# Mutational analysis of a minibinder against a 4Fe-4S single cluster domain-containing protein

Target, a 4Fe-4S single cluster domain-containing protein from Eubacteriales, possibly one domain of it: MYIARILYPVKVLGPGNRIGIWFVGCHHRCKGCSNPELWKVDEKYFITIDQVEKLIRTVAAENEIDGFTITGGDPVEQADELTNLLTRVVDISQDVILYTGYRRKELTSEAQIKLLERVSVLIDGEYKEEMNDGAFLRGSSNQVVHILNDAYCEKYENYIRDNHNEIQNFMINNEVISVGIHNKGFRF

Starting minibinder, 66 residues: MIKIIEDENGNKDIIATKKELKELKKLAKKMGIPNFAPPEVGQKLVQYDVPTGKLTTWKVKDDDEQ

Backbone model:
Amino acid sequence: MYIARILYPVKVLGPGNRIGIWFVGCHHRCKGCSNPELWKVDEKYFITIDQVEKLIRTVAAENEIDGFTITGGDPVEQADELTNLLTRVVDISQDVILYTGYRRKELTSEAQIKLLERVSVLIDGEYKEEMNDGAFLRGSSNQVVHILNDAYCEKYENYIRDNHNEIQNFMINNEVISVGIHNKGFRF
Amino acid sequence: MIKIIEDENGNKDIIATKKELKELKKLAKKMGIPNFAPPEVGQKLVQYDVPTGKLTTWKVKDDDEQ
């Protein structure tokens, strides 16, 4: 599977202390995309499912994991590998947020349908810079939050009602990686 | 003083006291990096970079420790 980074705790892309996973590969070319460096697949981003699971279990052995946030490029382009990973770690958490540039109704392949069975909250739609109006949990207001697992309805309804967008900055390899929903024209 | 322990593979353990993290957060804000999110007490921050294979962890220790 092709992954750029794995971060814990991610607190700004869903409720609680989450493991965030940034996938590499995207066919969307959204203007003002937060992660344009993650559009192109490169072998330096290759990692096995076993290696990712081992890291997740190492984190879970020392920390409480409130869920997973799956983002980056477009994770649905690696649907089979992602489904395999989420199935392996289902005992850690079933709380899974997935970001995609596709519309939910476009996710019709067998692999994509099976992936969505492991997803609790889907945030679908392309980022549109002109519609970046501060909508919570979404880069732009054309994107929709779909609660796919009814067990999480109350948790996410409360979270959406009670919170606002925040940024979380990580220092990785002497660079700042900014995580979260950014305002239009954001700069450091 | 914040302690950084680096192994032969470039993996880092960053160990800081509560006081040192508070000062680091103030410094980051002055440098234009608001919302720097250090770990809380009893929480381990984990960062894994796939292209380099490098793991960085942050731990918070009590202010009385060296």

The site includes target strand residues Ala4 to Pro9 and Gln168 to Ile172, with nearby helices and loops. The binder's third strand, Leu45 to Asp49, pairs with the first of these segments, and the loops on either side extend the interface. All structures and binding outcomes are computed predictions, not measurements.

## Trial 1: Ile33Phe

Binder loop residue Ile33 rests against target Asn169 and Val176. Swapped into the starting design, Ile33Phe does not appreciably alter predicted binding and is not kept. The ring retains Val176 and trades Asn169 for target Phe188, apparently an even exchange.

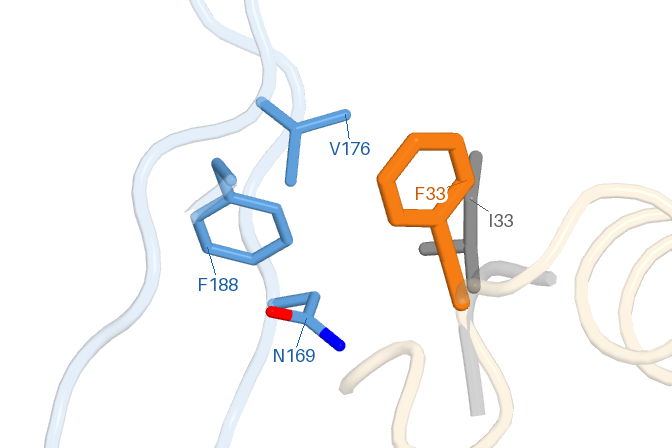
Ile33Phe, with the old side chain gray, the new one orange, and target Asn169, Val176 and Phe188 blue. In every panel, a dashed line is a polar contact in that particular model; the text goes by what most predictions agree on, which may be fewer bonds.

## Trial 2: Tyr48Asp

Binder Tyr48 pairs its backbone with target Ile6 and lies against Ile47 and Leu55. Tyr48Asp is predicted to be a large impairment and is discarded. No reliable pose emerges, but replacing a ring with a short, charged side chain probably suits this hydrophobic patch poorly.

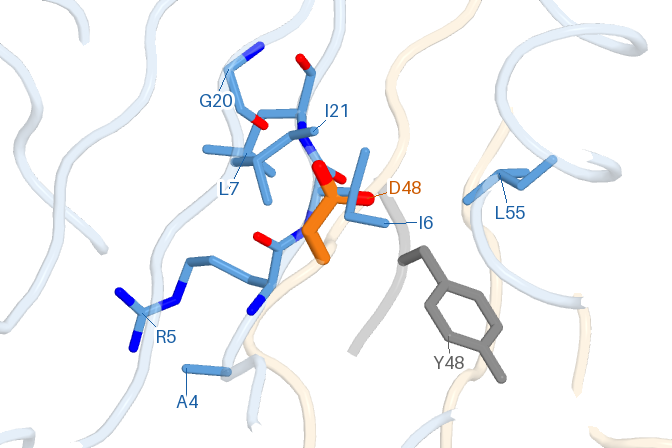
Tyr48Asp laid onto the earlier pose, near target Ile6, Leu7 and Leu55.

## Trial 3: Gln43Arg

Binder loop residue Gln43 touches target Pro9 and hydrogen-bonds to Asn17. Carrying Gln43Arg, the binder is expected to bind like the working design, which stays unchanged. Arginine touches both residues and hydrogen-bonds to target Tyr8 instead, so one polar contact may replace another.

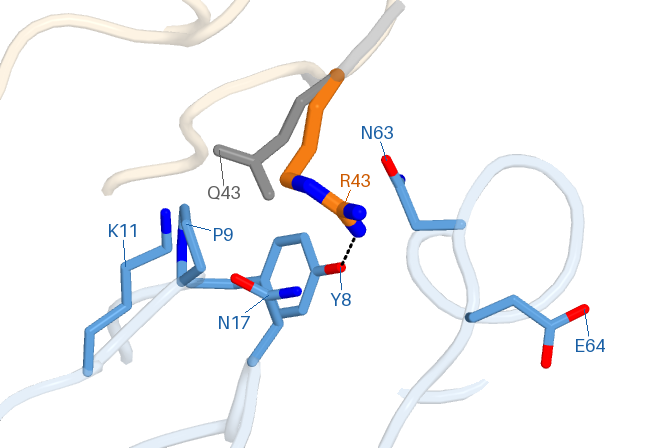
Gln43Arg beside target Tyr8, Pro9 and Asn17.

## Trial 4: Ile33Asn + Ala37Ile + Val50Pro

In the binder's loops, Ile33 touches target Asn169 and Val176, and Ala37 touches Gln168. Binder Val50 sits among target Ile3, Ala4, Tyr45 and Ile47, with a backbone hydrogen bond to Ala4. The combination seems to diminish predicted affinity and is dropped.

Proline, lacking an amide hydrogen, loses the Ala4 bond, and its Ile47 contact also disappears. Backbone bonds from the binder's other loop shift from target Asn169 to Ile167. Either change could contribute.

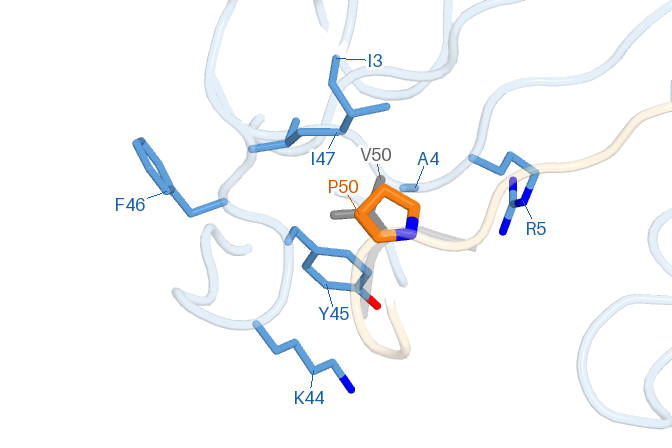
Val50Pro among target Ile3, Ala4, Tyr45 and Ile47.

## Trial 5: Ile33Asn + Val50Phe

Binder Ile33 and Val50 provide nonpolar contacts with target Val176 and Ile47, respectively. Together, the mutations severely impair predicted binding and are rejected. The complex cannot be modelled with confidence. Lost packing at 33 and crowding at 50 are both plausible causes.

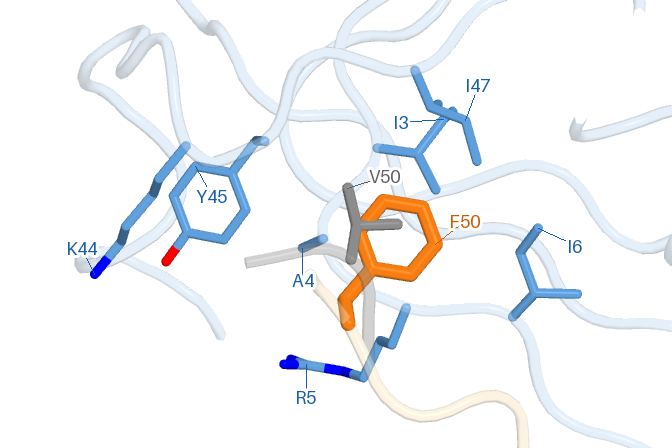
Val50Phe with target Ile3, Ala4, Tyr45 and Ile47.

## Trial 6: Lys44Arg + Val50Ala

Binder loop residue Lys44 forms a salt bridge with target Glu62 and a backbone bond to Asn63, while Val50 occupies the pocket beside target Ala4. The prediction is a probable impairment, and neither mutation is kept. Arginine preserves both interactions, whereas alanine loses target Ile3 and Ile47. An underfilled pocket is a likely cause, though binder Gln43 also loses its bond to Asn17.

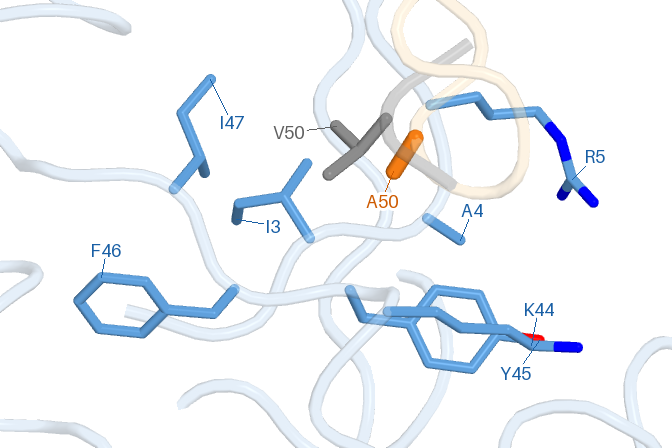
Val50Ala near target Ile3, Ala4, Tyr45 and Ile47.

## Trial 7: Ala37Gly + Leu45Gln + Gln47Arg

Binder Ala37 touches target Gln168, Leu45 touches Pro9 and Phe170, and Gln47 touches Leu7 and Phe170 while bonding to the Met171 backbone. The triple mutant is predicted to bind like the working design and is not adopted. Both strand positions keep their contacts, suggesting some tolerance, and Gly37 gains a backbone bond to target Asn169.

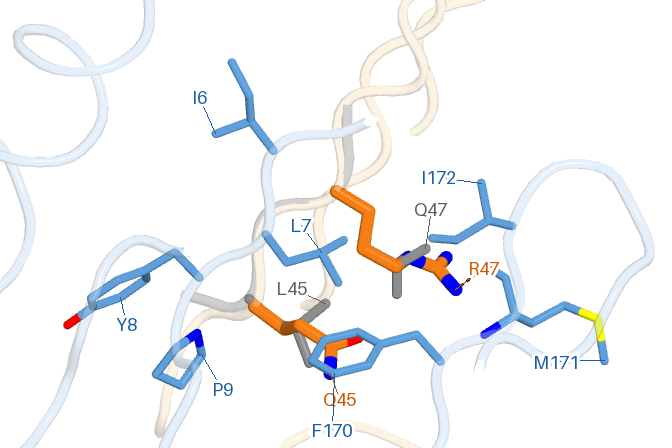
Gln47Arg and Leu45Gln with target Leu7, Pro9, Phe170 and Met171.

## Trial 8: Lys25Ile + Lys44Ser

Binder Lys25, in the first helix, has no stable target contact, while Lys44 pairs with target Glu62. The mutations seem to leave computed affinity intact and are not carried forward. Ser44 loses the salt bridge, but binder Lys59 forms one with Glu62, possibly compensating.

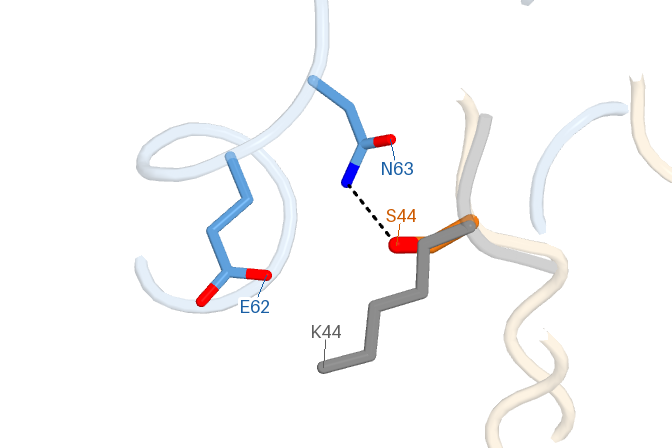
Lys44Ser beside target Glu62 and Asn63.

## Trial 9: Lys44Thr

Binder Lys44, which contacts target Glu62 and Asn63, now changes alone. Lys44Thr boosts predicted binding and enters the working design.

Threonine only grazes target Tyr8, Pro9 and Asn63, so its own contacts do not explain the gain. Elsewhere, binder Lys25 gains a salt bridge with target Glu166, and the Asn35 backbone switches from target Asn169 to Ile167. A β-branched residue may favor an extended backbone just ahead of the binder's strand.

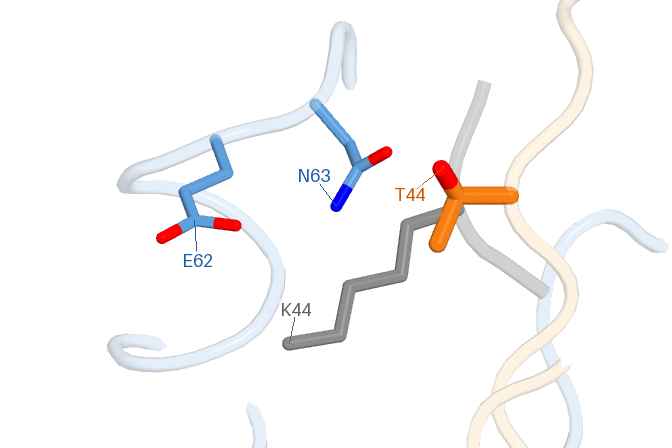
Lys44Thr beside target Glu62 and Asn63.

## Trial 10: Pro38His + Val50Lys

Binder loop residue Pro38 makes no lasting target contact, while Val50 touches target Ile3, Ala4, Tyr45 and Ile47. The pair is a predicted improvement, and both mutations are kept.

Lys50 retains valine's contacts and adds hydrogen bonds to the backbone of target Lys44 and Phe46. Its hydrocarbon stem can pack while its amine reaches carbonyl oxygens, which plausibly explains the gain. His38 has no steady partner, but an indirect contribution cannot be excluded, as the binder loop also returns to target Asn169.

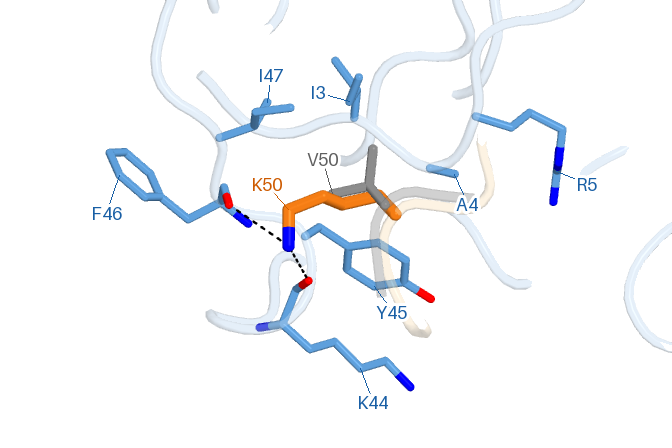
Val50Lys with target Ala4, Lys44, Tyr45, Phe46 and Ile47.

## Trial 11: Thr44Ser + Val46Leu + Pro51Gln

In the working design, Thr44 now hydrogen-bonds to target Glu62 and Asn63, Val46 pairs with Tyr8 and touches Val59, and Pro51 rests on Tyr45. With these mutations, the binder is predicted to bind worse, so all are dropped. Ser44 loses Glu62 and Gln51 only brushes the target, although Leu46 adds target Ile6. The losses may outweigh the added packing.

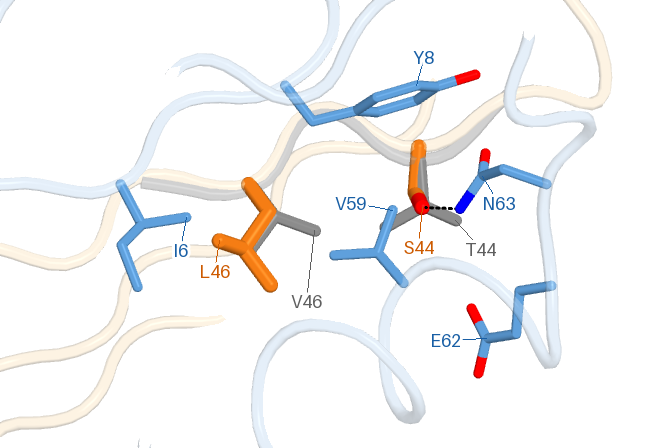
Val46Leu and Thr44Ser near target Ile6, Tyr8, Val59, Glu62 and Asn63.

## Trial 12: Ile33Val + Ala37Tyr + Leu55Tyr

Binder Ile33 contacts target Asn169, Met171 and Val176, and Ala37 bonds to Asn169 and touches Phe170. Binder Leu55, in the fourth strand, grazes the target's own Leu55. The set appears to lower predicted affinity and is rejected.

Both tyrosines add packing, but Val33 keeps only Val176, and binder Thr44 and Leu45 lose target Glu62 and Pro9, respectively. The added bulk may displace useful contacts.

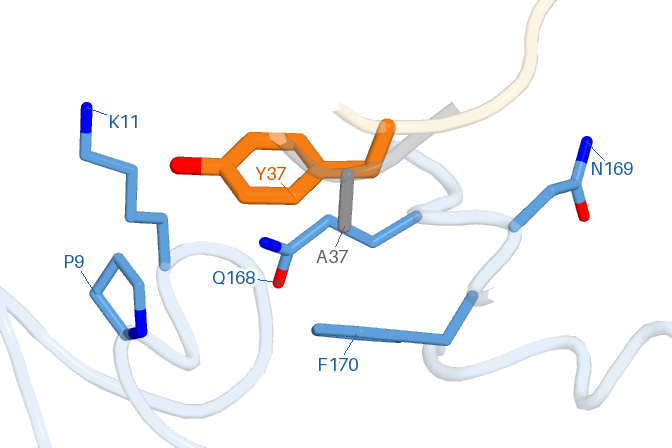
Ala37Tyr among target Pro9, Lys11, Gln168, Asn169 and Phe170.

## Trial 13: Leu45Tyr + Asp49Phe

On the binder strand, Leu45 touches target Pro9, while Asp49 touches Ile172 and hydrogen-bonds to Asn173. Introducing both rings impairs modelled binding, and neither stays. Tyr45 adds target Phe170, but Phe49 cannot make the Asn173 bond, and binder Glu40 loses its salt bridge to target Lys11. These polar losses may account for the decline.

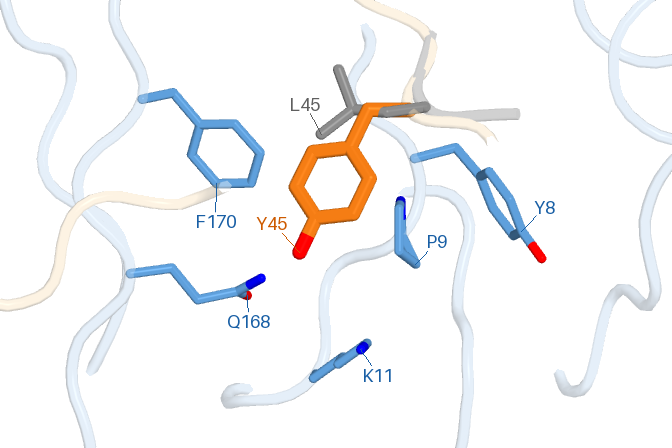
Leu45Tyr near target Pro9, Lys11 and Phe170.

## Trial 14: Glu40Asp + Val46Ile

Binder loop residue Glu40 pairs with target Lys11, and Val46 contacts target Tyr8 and Val59. The prediction is a probable wash, leaving the working design unchanged. All these contacts persist, consistent with conserved charge at 40 and conserved β-branching at 46.

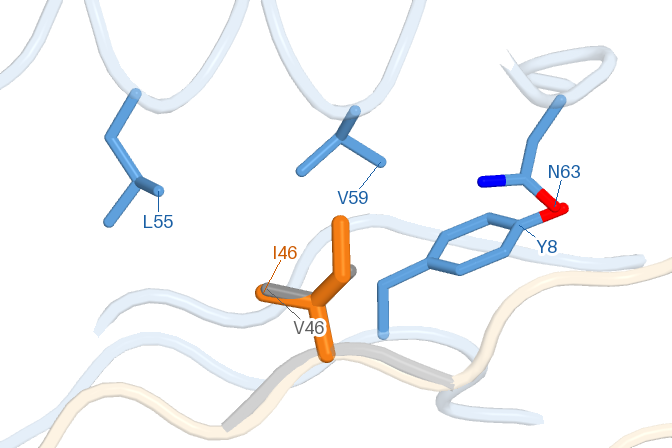
Val46Ile with target Tyr8, Leu55 and Val59.

## Trial 15: Phe36Leu + Leu55Ile + Asp64Asn

Binder loop residue Phe36 lightly touches target Asn169, binder Leu55 grazes target Leu55, and Asp64 has no stable contact. Carrying all three mutations, the binder is expected to bind better and becomes the working design. Leu36 adds only a faint contact with target Met171, and the other two gain none. The contacts do not explain the improvement or single out a mutation.

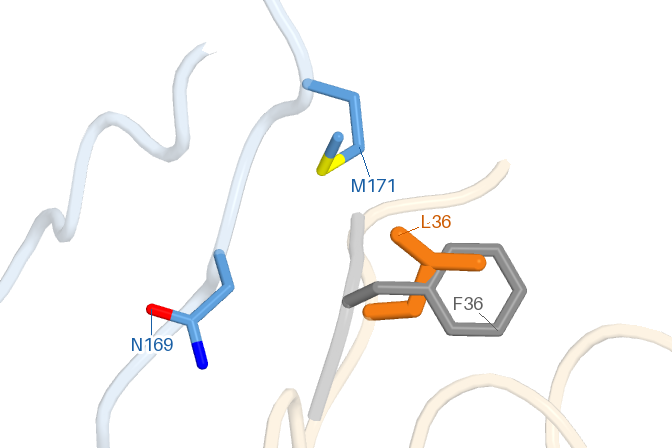
Phe36Leu beside target Asn169 and Met171.

## Trial 16: Leu36Ala

Binder Leu36 brushes target Asn169 and Met171. Leu36Ala seems to weaken predicted affinity, so leucine stays. Both Ala36 and binder Ile33 lose contact with Met171, suggesting that leucine helps seat the loop there.

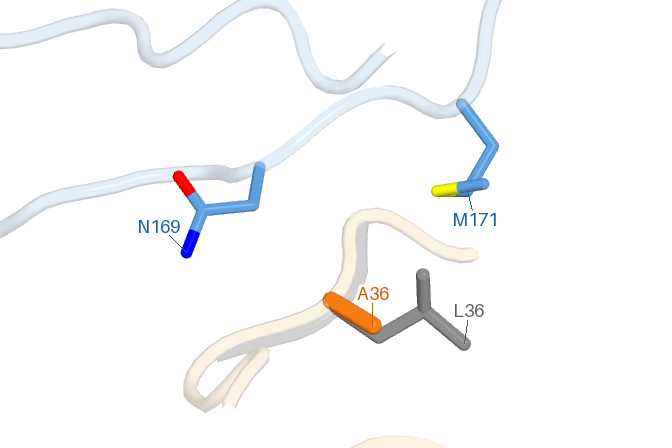
Leu36Ala beside target Asn169 and Met171.

## Trial 17: Val46Gln + Lys59Arg

Binder Val46 pairs with target Tyr8 and lies against Val59, while Lys59, in the fourth strand, grazes target Glu62. The mutations sharply impair predicted binding and are discarded. No dependable pose is available. A polar amide against Val59 is a likelier cause than the conservative change at binder position 59, though neither is tested alone.

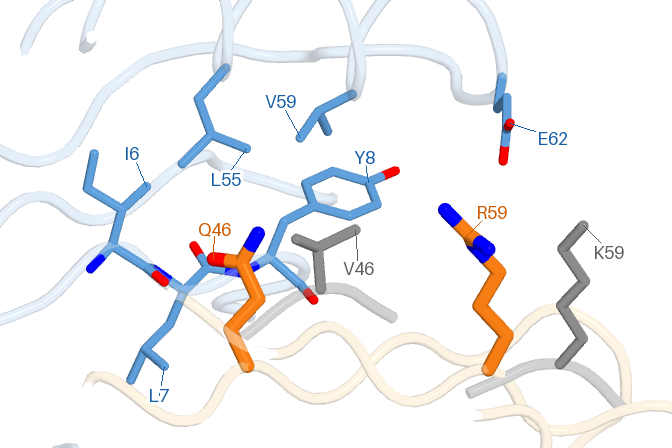
Val46Gln and Lys59Arg laid onto the earlier pose, near target Tyr8, Val59 and Glu62.

## Final design

The best design comes from trial 15 and carries Phe36Leu + Pro38His + Lys44Thr + Val50Lys + Leu55Ile + Asp64Asn. Its interface is confidently modelled, and it is predicted to bind far better than the starting design.

Final sequence: MIKIIEDENGNKDIIATKKELKELKKLAKKMGIPNLAHPEVGQTLVQYDKPTGKITTWKVKDDNEQ

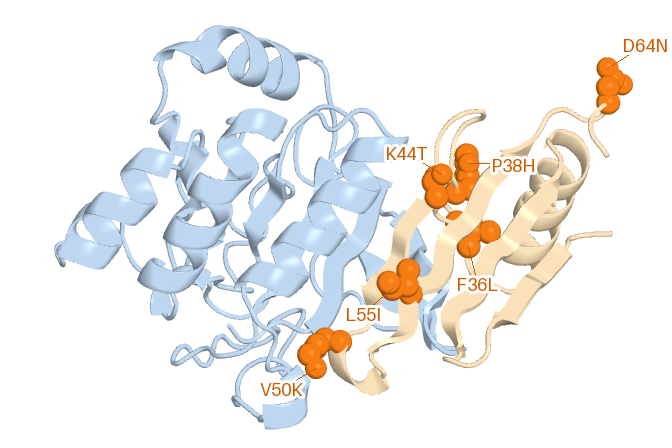
The final complex, with the target pale blue, the binder pale orange and the mutated side chains as orange spheres.

## What the target wants from a binder

The predictions favor a binder strand that pairs with target Ala4, Ile6 and Tyr8, presenting valine or isoleucine at 46 and tyrosine at 48 to a hydrophobic surface. They favor threonine at 44 and, in the combination tested, lysine at 50, which both packs and hydrogen-bonds to the target backbone.

The preferred binder loop follows target Asn169 through backbone bonds, with nonpolar Ile33 and Leu36 near target Met171. An acidic residue at 40 pairs with target Lys11, and Asp49 bonds to target Asn173. Binder positions 43, 45 and 47 accept some polar replacements.

The predictions argue against aspartate at 48 and alanine at 36. Less certainly, because these mutations come in combinations, they disfavor glutamine at 46, proline, alanine or phenylalanine at 50, asparagine or valine at 33, and aromatic residues at 37, 45 and 49.